# A minibinder against an Asgard UBC core domain protein

The binder covers a mostly helical patch on a UBC core domain-containing protein from the Asgard group. Alanine, isoleucine and valine side chains give the patch a nonpolar middle, bordered by charged and polar groups and by neighbouring loop residues.

Target sequence: MSWEEGKELFKNHIADIIVRQSYKEWKLIDENDLTKGMYSTTTWRDGKTRVTEMTFNAGYPEMPPIIKVIPKPNNPCFDSEGYLHFAEFKSKLVWNRYKDHLNPLIYLIDELYSKYGLDLFFDLD

Starting binder, 65 residues: LPRRYRGLSRVYIRAVDVLVKRYVESGESEESIVRYVVFPAPPEKKRAVAFLVRDLIRKYRRELQ

A model of the two together, with the target as the first chain:
Amino acid sequence: MSWEEGKELFKNHIADIIVRQSYKEWKLIDENDLTKGMYSTTTWRDGKTRVTEMTFNAGYPEMPPIIKVIPKPNNPCFDSEGYLHFAEFKSKLVWNRYKDHLNPLIYLIDELYSKYGLDLFFDLD
Amino acid sequence: LPRRYRGLSRVYIRAVDVLVKRYVESGESEESIVRYVVFPAPPEKKRAVAFLVRDLIRKYRRELQ
């Protein structure tokens, strides 16, 4: 699948989230460009408020969207820029389960917050 | 924006536009597109969304000719 096809598919998946009003706490990063993706502001279980960004990844849909958390959690699953590296935490398994669905982003969001508890990545300090 | 879309945000209209384009290009019936897009809308906005969806179906069907 070409980069342009993957970007168009990502845009369609974002549009579907907006129309279905799924996960209403998610907002567009850029109202004029759906391909930029979405963000959500949540209070994590450690009591800290963080912004999670979900953005287009050039390998989409074979690769999951890029996940970044701001401010970065002090946790080995996040790099120095706040990017979540799911390789050690099941991101590939979660994505491979859902990547062929009509809108895999909805299932990824549910898995991240409901089953794997992204907010369980506390600051270790 | 047409007055019949009153109450719909620009972001929402753009999202509906994207979806209707995809569904029309995929050969979905008007009944199915209305069900997929209008049904999730809040009750007070369903009429406006229905106008929008039907206008977009006509637009994109014309573009496929």

At the start, the binder's first helix makes most of the contact. Its Ala15 lies against target Ala15 and Ile18, its Val18 against target Lys11, Asn12 and Ala15, and its Leu19 against target Ala15, Asp16 and Val19. Further along the binder, Pro40 and Pro42 meet target Arg20 and Gln21, respectively.

All structures and binding outcomes here are computer predictions, not measurements. Each variant is made from the best design so far, called the parent, and compared with it. Swaps always refer to binder residues.

Variant 1. The predicted effect of p.Leu19His/p.Arg22Tyr on binding is strongly negative. In the parent's first helix, Leu19 covers target Ala15, Asp16 and Val19, while Arg22 rests on target Asn12. The variant cannot be placed reliably on the target, so its contacts are unknown. A polar histidine ring may be a poor substitute for leucine on this largely nonpolar spot, but either swap could be responsible. The parent stays.

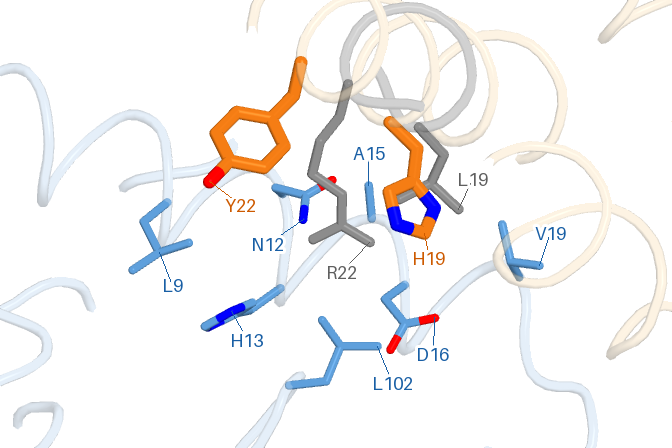
The p.Leu19His/p.Arg22Tyr swaps near target Asn12, Ala15, Asp16 and Val19, with old side chains gray, new ones orange and target residues blue. Each close-up shows one of several predicted models, with close polar atoms joined by dashes; the text goes by what most predictions agree on, which may be fewer bonds.

Variant 2. With p.Ala15Arg/p.Pro40Val, the binder is predicted to grip the target far worse. Binder Ala15 ordinarily points its methyl group at target Ala15 and Ile18, and Pro40, in the second helix, leans on target Arg20. No dependable binding arrangement emerges after the swaps. A long, charged arginine probably fits badly where a methyl group sits, though the valine may also contribute. Neither swap is kept.

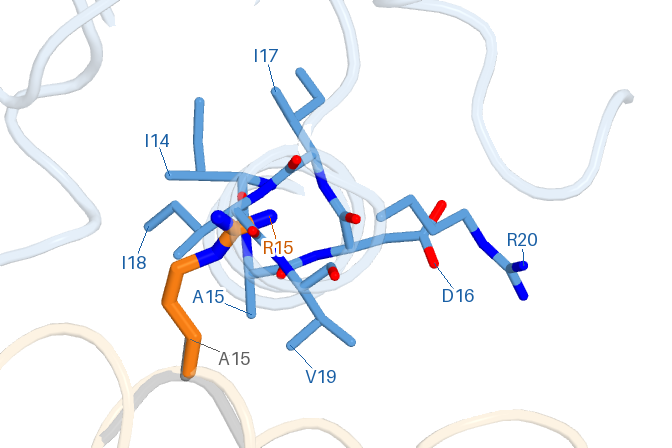
The p.Ala15Arg swap, overlaid on the parent's pose, with target Ala15, Ile18 and Val19.

Variant 3. Introduced into the parent, p.Leu19Ile/p.Pro42Ser produces a loss in predicted binding. Isoleucine retains leucine's contacts with target Ala15, Asp16 and Val19, whereas serine in the binder's loop only grazes target Gln21, where proline sits snugly. Binder Arg22 gains a salt bridge to target Asp16, and binder Tyr36 hydrogen-bonds to that aspartate and meets target Arg20. The altered branching at position 19 or the loss of the stiff proline may outweigh these additions, and the variant is dropped.

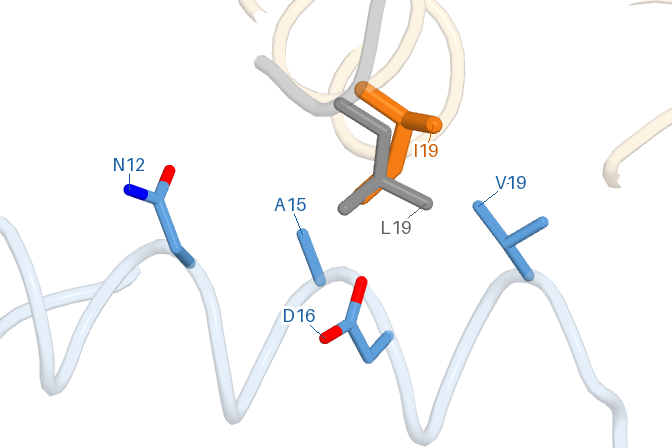
The p.Leu19Ile swap beside target Asn12, Ala15, Asp16 and Val19.

Variant 4. The computed effect of p.Ala15Ile on binding is strongly negative. This lone swap replaces the alanine facing target Ala15 and Ile18 and leaves the binder without a well-defined placement. Since isoleucine is also nonpolar, size and shape are the likely problem: the helices seem to approach too closely here for a branched side chain. Alanine stays.

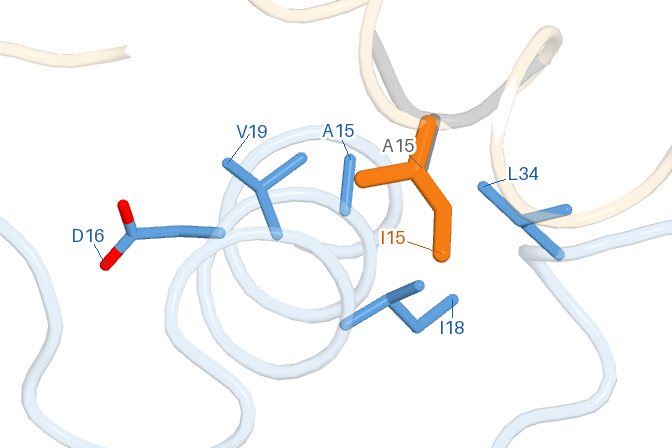
The p.Ala15Ile swap, laid onto the parent's pose, among target Ala15, Ile18, Val19 and Leu34.

Variant 5. With p.Arg14His/p.Pro40Glu, the binder is expected to hold the target much less well. Arg14, in the parent's first helix, hydrogen-bonds to the backbone of target Glu31 and lies along target Leu34, while binder Pro40 contacts target Arg20. Histidine lacks arginine's reach, and although glutamate could in principle pair with target Arg20, there is no trustworthy complex to show it. The two effects cannot be separated, and both swaps are discarded.

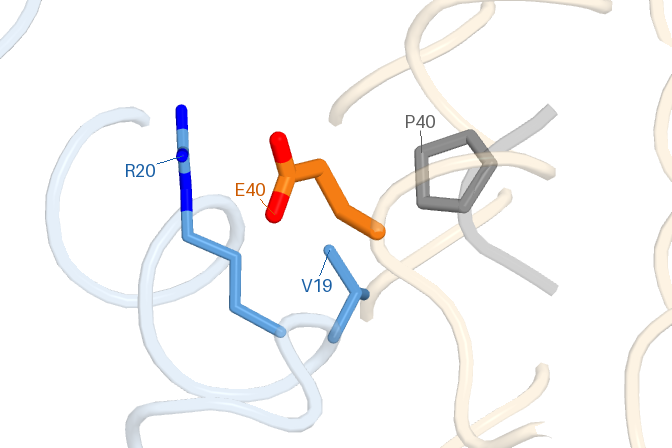
The p.Pro40Glu swap with target Val19 and Arg20.

Variant 6. In the parent, p.Val16Met/p.Pro42Val produces a loss in modelled binding. Methionine extends from the first helix onto target Val19, which the original valine only brushes. In the loop, Val42 gives up most of proline's contact with target Gln21, and binder Tyr12 now meets that glutamine. Both replacements of Pro42 so far loosen this contact and fare worse, which suggests the proline is useful, though neither is tested alone. The parent is unchanged.

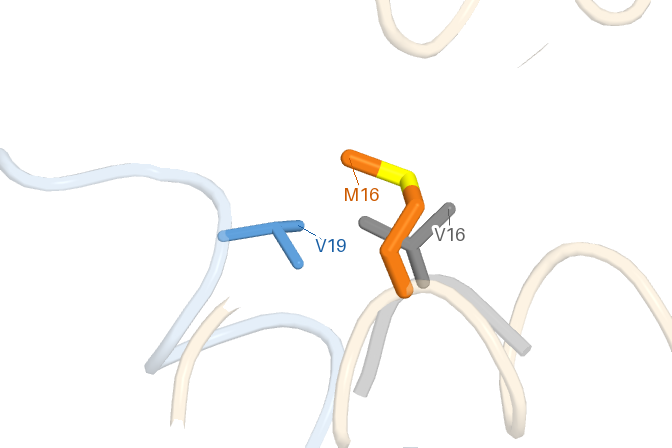
The p.Val16Met swap next to target Val19.

Variant 7. The predicted effect of p.Val37Ile on binding is strongly positive. Position 37 is in the second helix, and both valine and isoleucine make only glancing contact with target Val19, so the contacts do not explain the gain. The extra carbon might improve the binder's own packing or help shield the edge of the nonpolar patch. This variant becomes the parent.

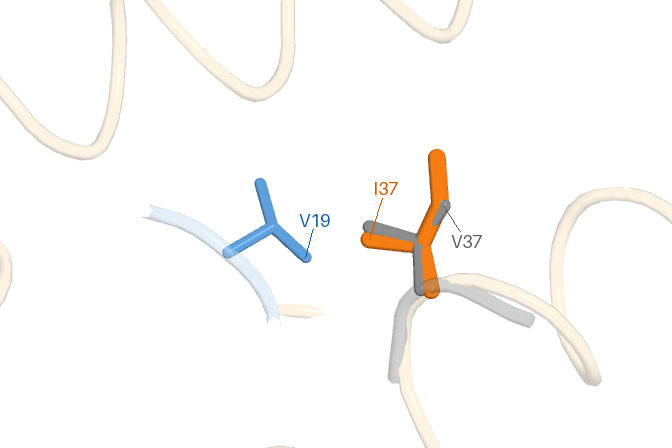
The p.Val37Ile swap next to target Val19.

Variant 8. With p.Leu19Lys, the binder is predicted to grip the target far worse. Leucine spans target Ala15, Asp16 and Val19, whereas the lysine variant finds no convincing position on the target. Lysine could complement the aspartate's charge, but that apparently does not make up for removing a branched hydrocarbon from the neighbouring nonpolar surface. Leucine is retained.

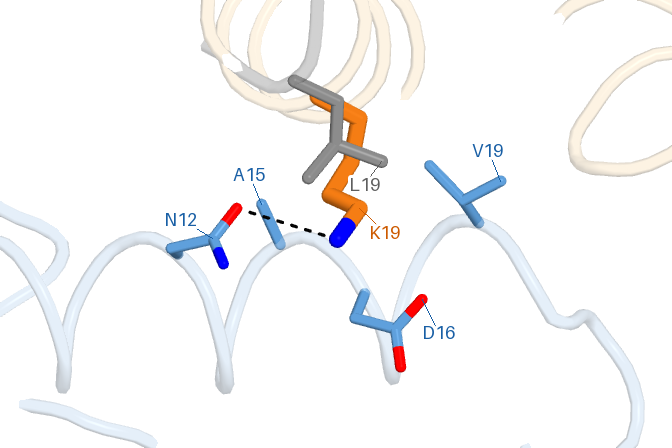
The p.Leu19Lys swap with target Asn12, Ala15, Asp16 and Val19.

Variant 9. Introduced into the parent, p.Ile37Phe/p.Pro40His produces a gain in computed binding. Phe37 settles against target Val19, which isoleucine hardly reaches, and His40 lies against target Arg20, which proline only skims in this parent. Binder Leu19 also picks up target Asn12, and binder Tyr36 forms a hydrogen bond to target Asp16. The larger rings plausibly close a gap between the second helix and the target, although neither can be credited alone. Both are carried forward.

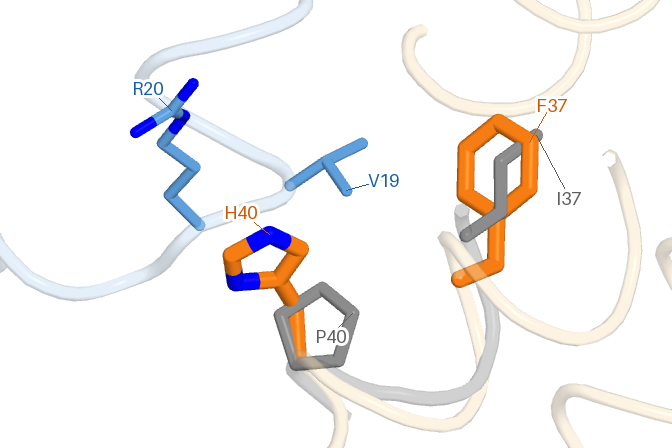
The p.Ile37Phe/p.Pro40His swaps beside target Val19 and Arg20.

Variant 10. The modelled effect of p.Ala15Glu/p.Arg22His on binding is strongly negative. In the parent, binder Ala15 nestles against target Ala15 and Ile18, and binder Arg22 touches target Asn12. The variant's placement is too uncertain to describe. Glutamate would bring both bulk and charge into a close nonpolar contact, a likely cost whatever the histidine does. Neither swap is adopted.

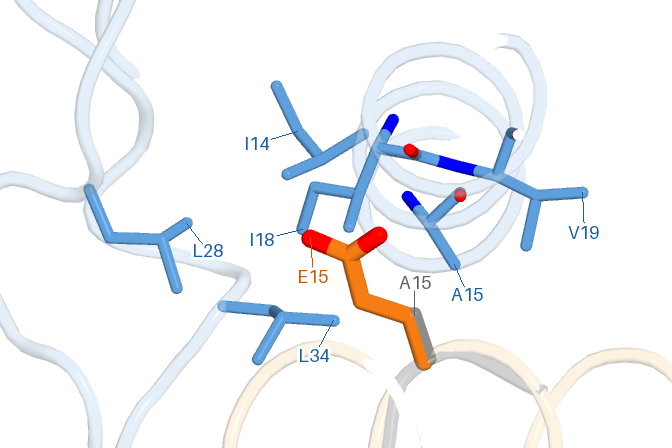
The p.Ala15Glu swap, superimposed on the parent's pose, with target Ala15, Ile18, Leu28 and Leu34.

Variant 11. With p.Ala15Val/p.Leu19Ala, the binder's predicted grip is far weaker. Valine enlarges the side chain facing target Ala15 and Ile18, while alanine cuts back the one covering target Asn12, Ala15, Asp16 and Val19. No reliable complex results. The pair may crowd one turn of the helix and leave a hollow at the next, so that the size changes do not cancel. The parent stands.

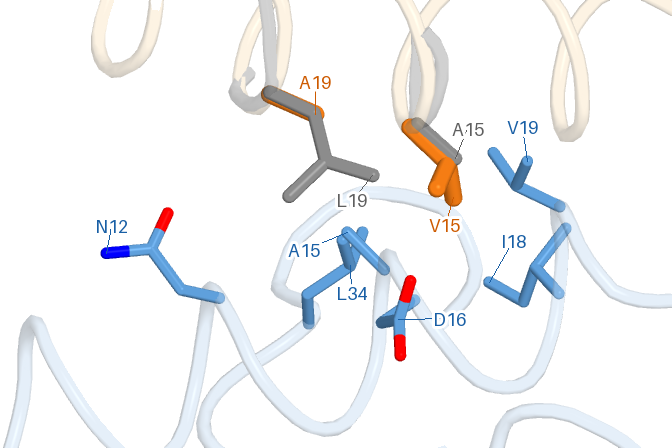
The p.Ala15Val/p.Leu19Ala swaps, overlaid on the parent's pose, with target Asn12, Ala15, Asp16, Ile18 and Val19.

Variant 12. Introduced into the current parent, which carries Phe37 and His40, p.Leu19Lys produces a large loss in predicted binding. Lysine forms a salt bridge with target Asp16 and a hydrogen bond with target Asn12 and still touches target Ala15, but it loses leucine's contact with target Val19. Binder Val18 also comes away from target Lys11 and Asn12, and binder Val11 from target Leu28. The new polar bonds, which compete with water, seem unable to repay the lost packing. The swap is rejected.

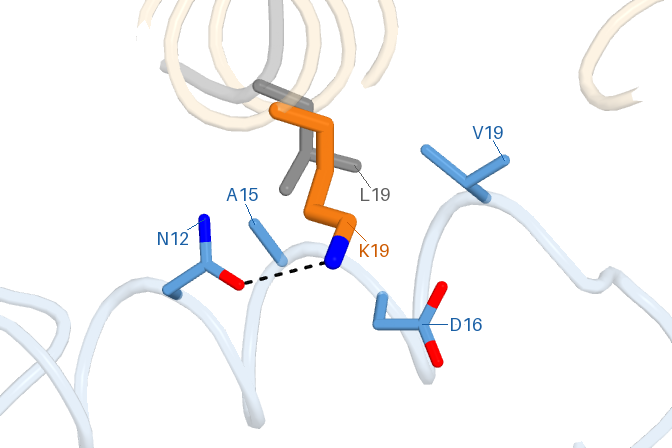
The p.Leu19Lys swap among target Asn12, Ala15, Asp16 and Val19.

Variant 13. The expected effect of p.Phe37Tyr on binding is strongly negative. The parent's phenyl ring rests on target Val19, and adding just a hydroxyl leaves the binder with no clear docking position. That group may lack room, or may be buried without a hydrogen-bond partner. Phenylalanine stays.

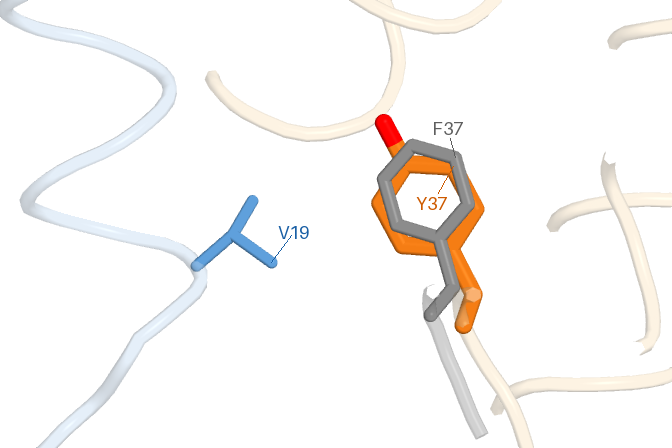
The p.Phe37Tyr swap beside target Val19.

Variant 14. With p.Val18Ala/p.Leu19Ala, the binder is computed to grip the target far worse. Together, binder Val18 and Leu19 cover target Lys11, Asn12, Ala15, Asp16 and Val19, and the trimmed variant cannot be positioned with any certainty. Alanine suits helices well, so lost contact surface is a likelier cause than a broken helix. The share due to position 18 is unknown, and the parent is kept.

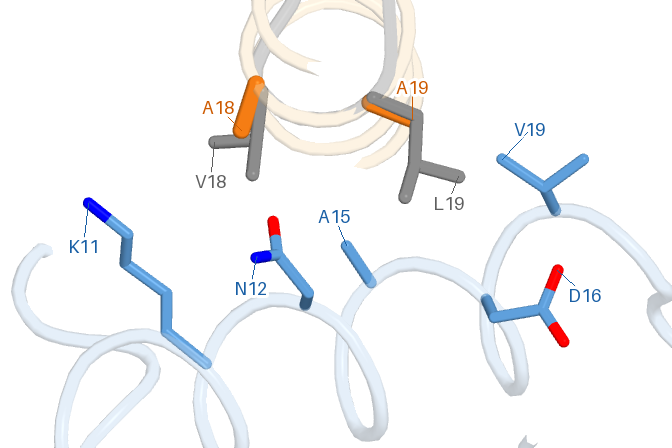
The p.Val18Ala/p.Leu19Ala swaps, laid onto the parent's pose, with target Lys11, Asn12, Ala15, Asp16 and Val19.

Variant 15. In the parent, p.Val11Met/p.Ala15Phe produces a large loss in modelled binding. Before the swaps, Val11 in the binder's first helix touches target Ile18, Leu28 and Glu31, and binder Ala15 meets target Ala15 and Ile18. Afterwards there is no credible bound arrangement. Crowding by phenylalanine would agree with every other enlargement at position 15, though methionine may add to the loss. Both swaps are dropped.

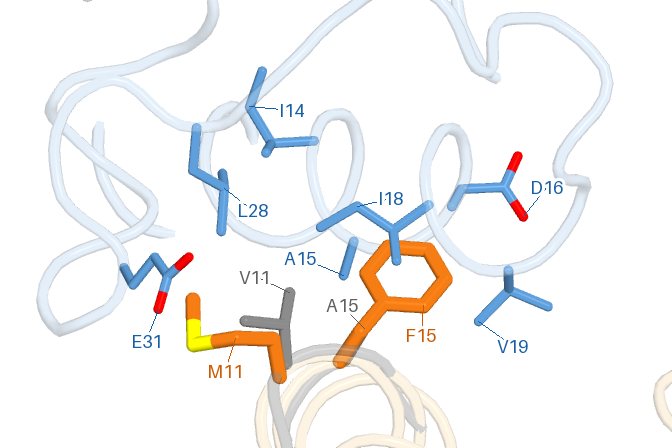
The p.Val11Met/p.Ala15Phe swaps, superimposed on the parent's pose, with target Ala15, Ile18, Leu28 and Glu31.

Variant 16. The predicted effect of p.Arg14Asn/p.Tyr23Phe on binding is positive. Asparagine gives up arginine's hydrogen bond to the backbone of target Glu31 and only brushes that residue and target Leu34. Position 23, also in the first helix, has no lasting target contact with either ring, and binder Val11 loses target Leu28. These contacts do not account for the improvement, which could come from either swap, perhaps through the binder's own fold. This variant becomes the parent.

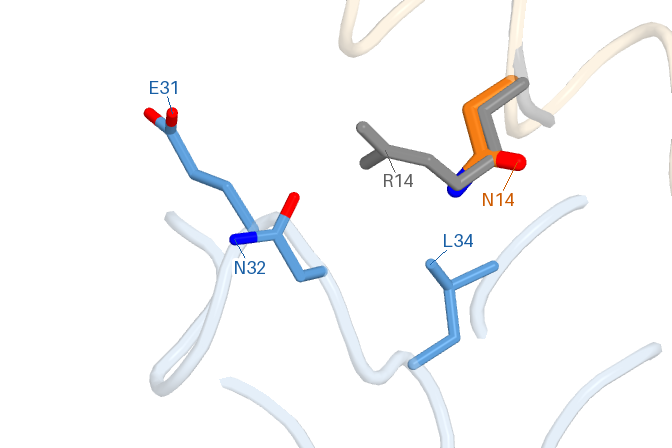
The p.Arg14Asn swap near target Glu31, Asn32 and Leu34.

Variant 17. With p.His40Pro/p.Glu44Arg, the binder is predicted to hold the target far less well. His40 lies against target Arg20, whereas the restored proline makes no consistent contact. Position 44, in the third helix, has no stable target contact before or after. Losing the histidine contact is the visible explanation, but the charge reversal could also disturb an already arginine-rich binder. Neither swap is kept.

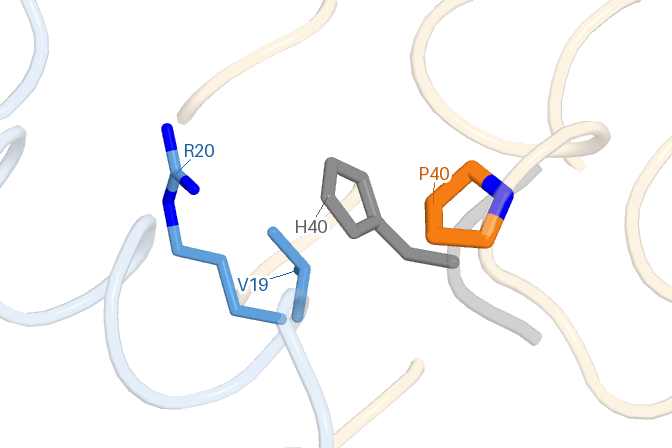
The p.His40Pro swap with target Val19 and Arg20.

The best design overall is variant 16, which differs from the start by p.Arg14Asn/p.Tyr23Phe/p.Val37Phe/p.Pro40His. It is predicted to bind far better than the starting design, and its interface is modelled with confidence.

Final sequence: LPRRYRGLSRVYINAVDVLVKRFVESGESEESIVRYFVFHAPPEKKRAVAFLVRDLIRKYRRELQ

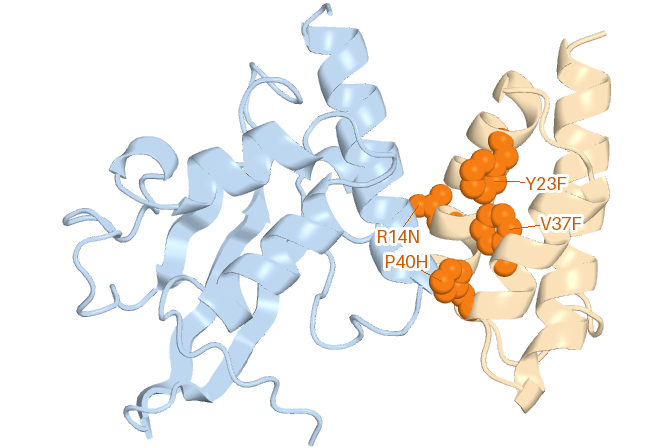
The whole final complex, with the target pale blue, the binder pale orange and the side chains that differ from the start as orange spheres.

Against this target, the predictions favor a close-fitting, nonpolar face on the binder's first helix. It has alanine at position 15, opposite target Ala15 and Ile18, and leucine at 19, spanning target Asn12, Ala15, Asp16 and Val19, with valine alongside at 18. Binder Val11, Tyr12 and Arg22 line the rim at target Glu31, Gln21 and Asn12, respectively, although their individual importance is untested.

On the second helix, the predictions favor a sizeable nonpolar side chain at 37, facing target Val19. The best combination tried is Phe37 with His40 against target Arg20, accompanied by a hydrogen bond from binder Tyr36 to target Asp16. Binder Asn14 and Phe23 are favored as a pair, despite having little direct contact with the target.

The predictions argue against anything larger than alanine at binder position 15, a short, polar or charged residue at 19, and a hydroxyl on the ring at 37. The clearest evidence comes from the single swaps to Ile15, Lys19 and Tyr37. They also argue against trading nonpolar packing for a salt bridge to target Asp16.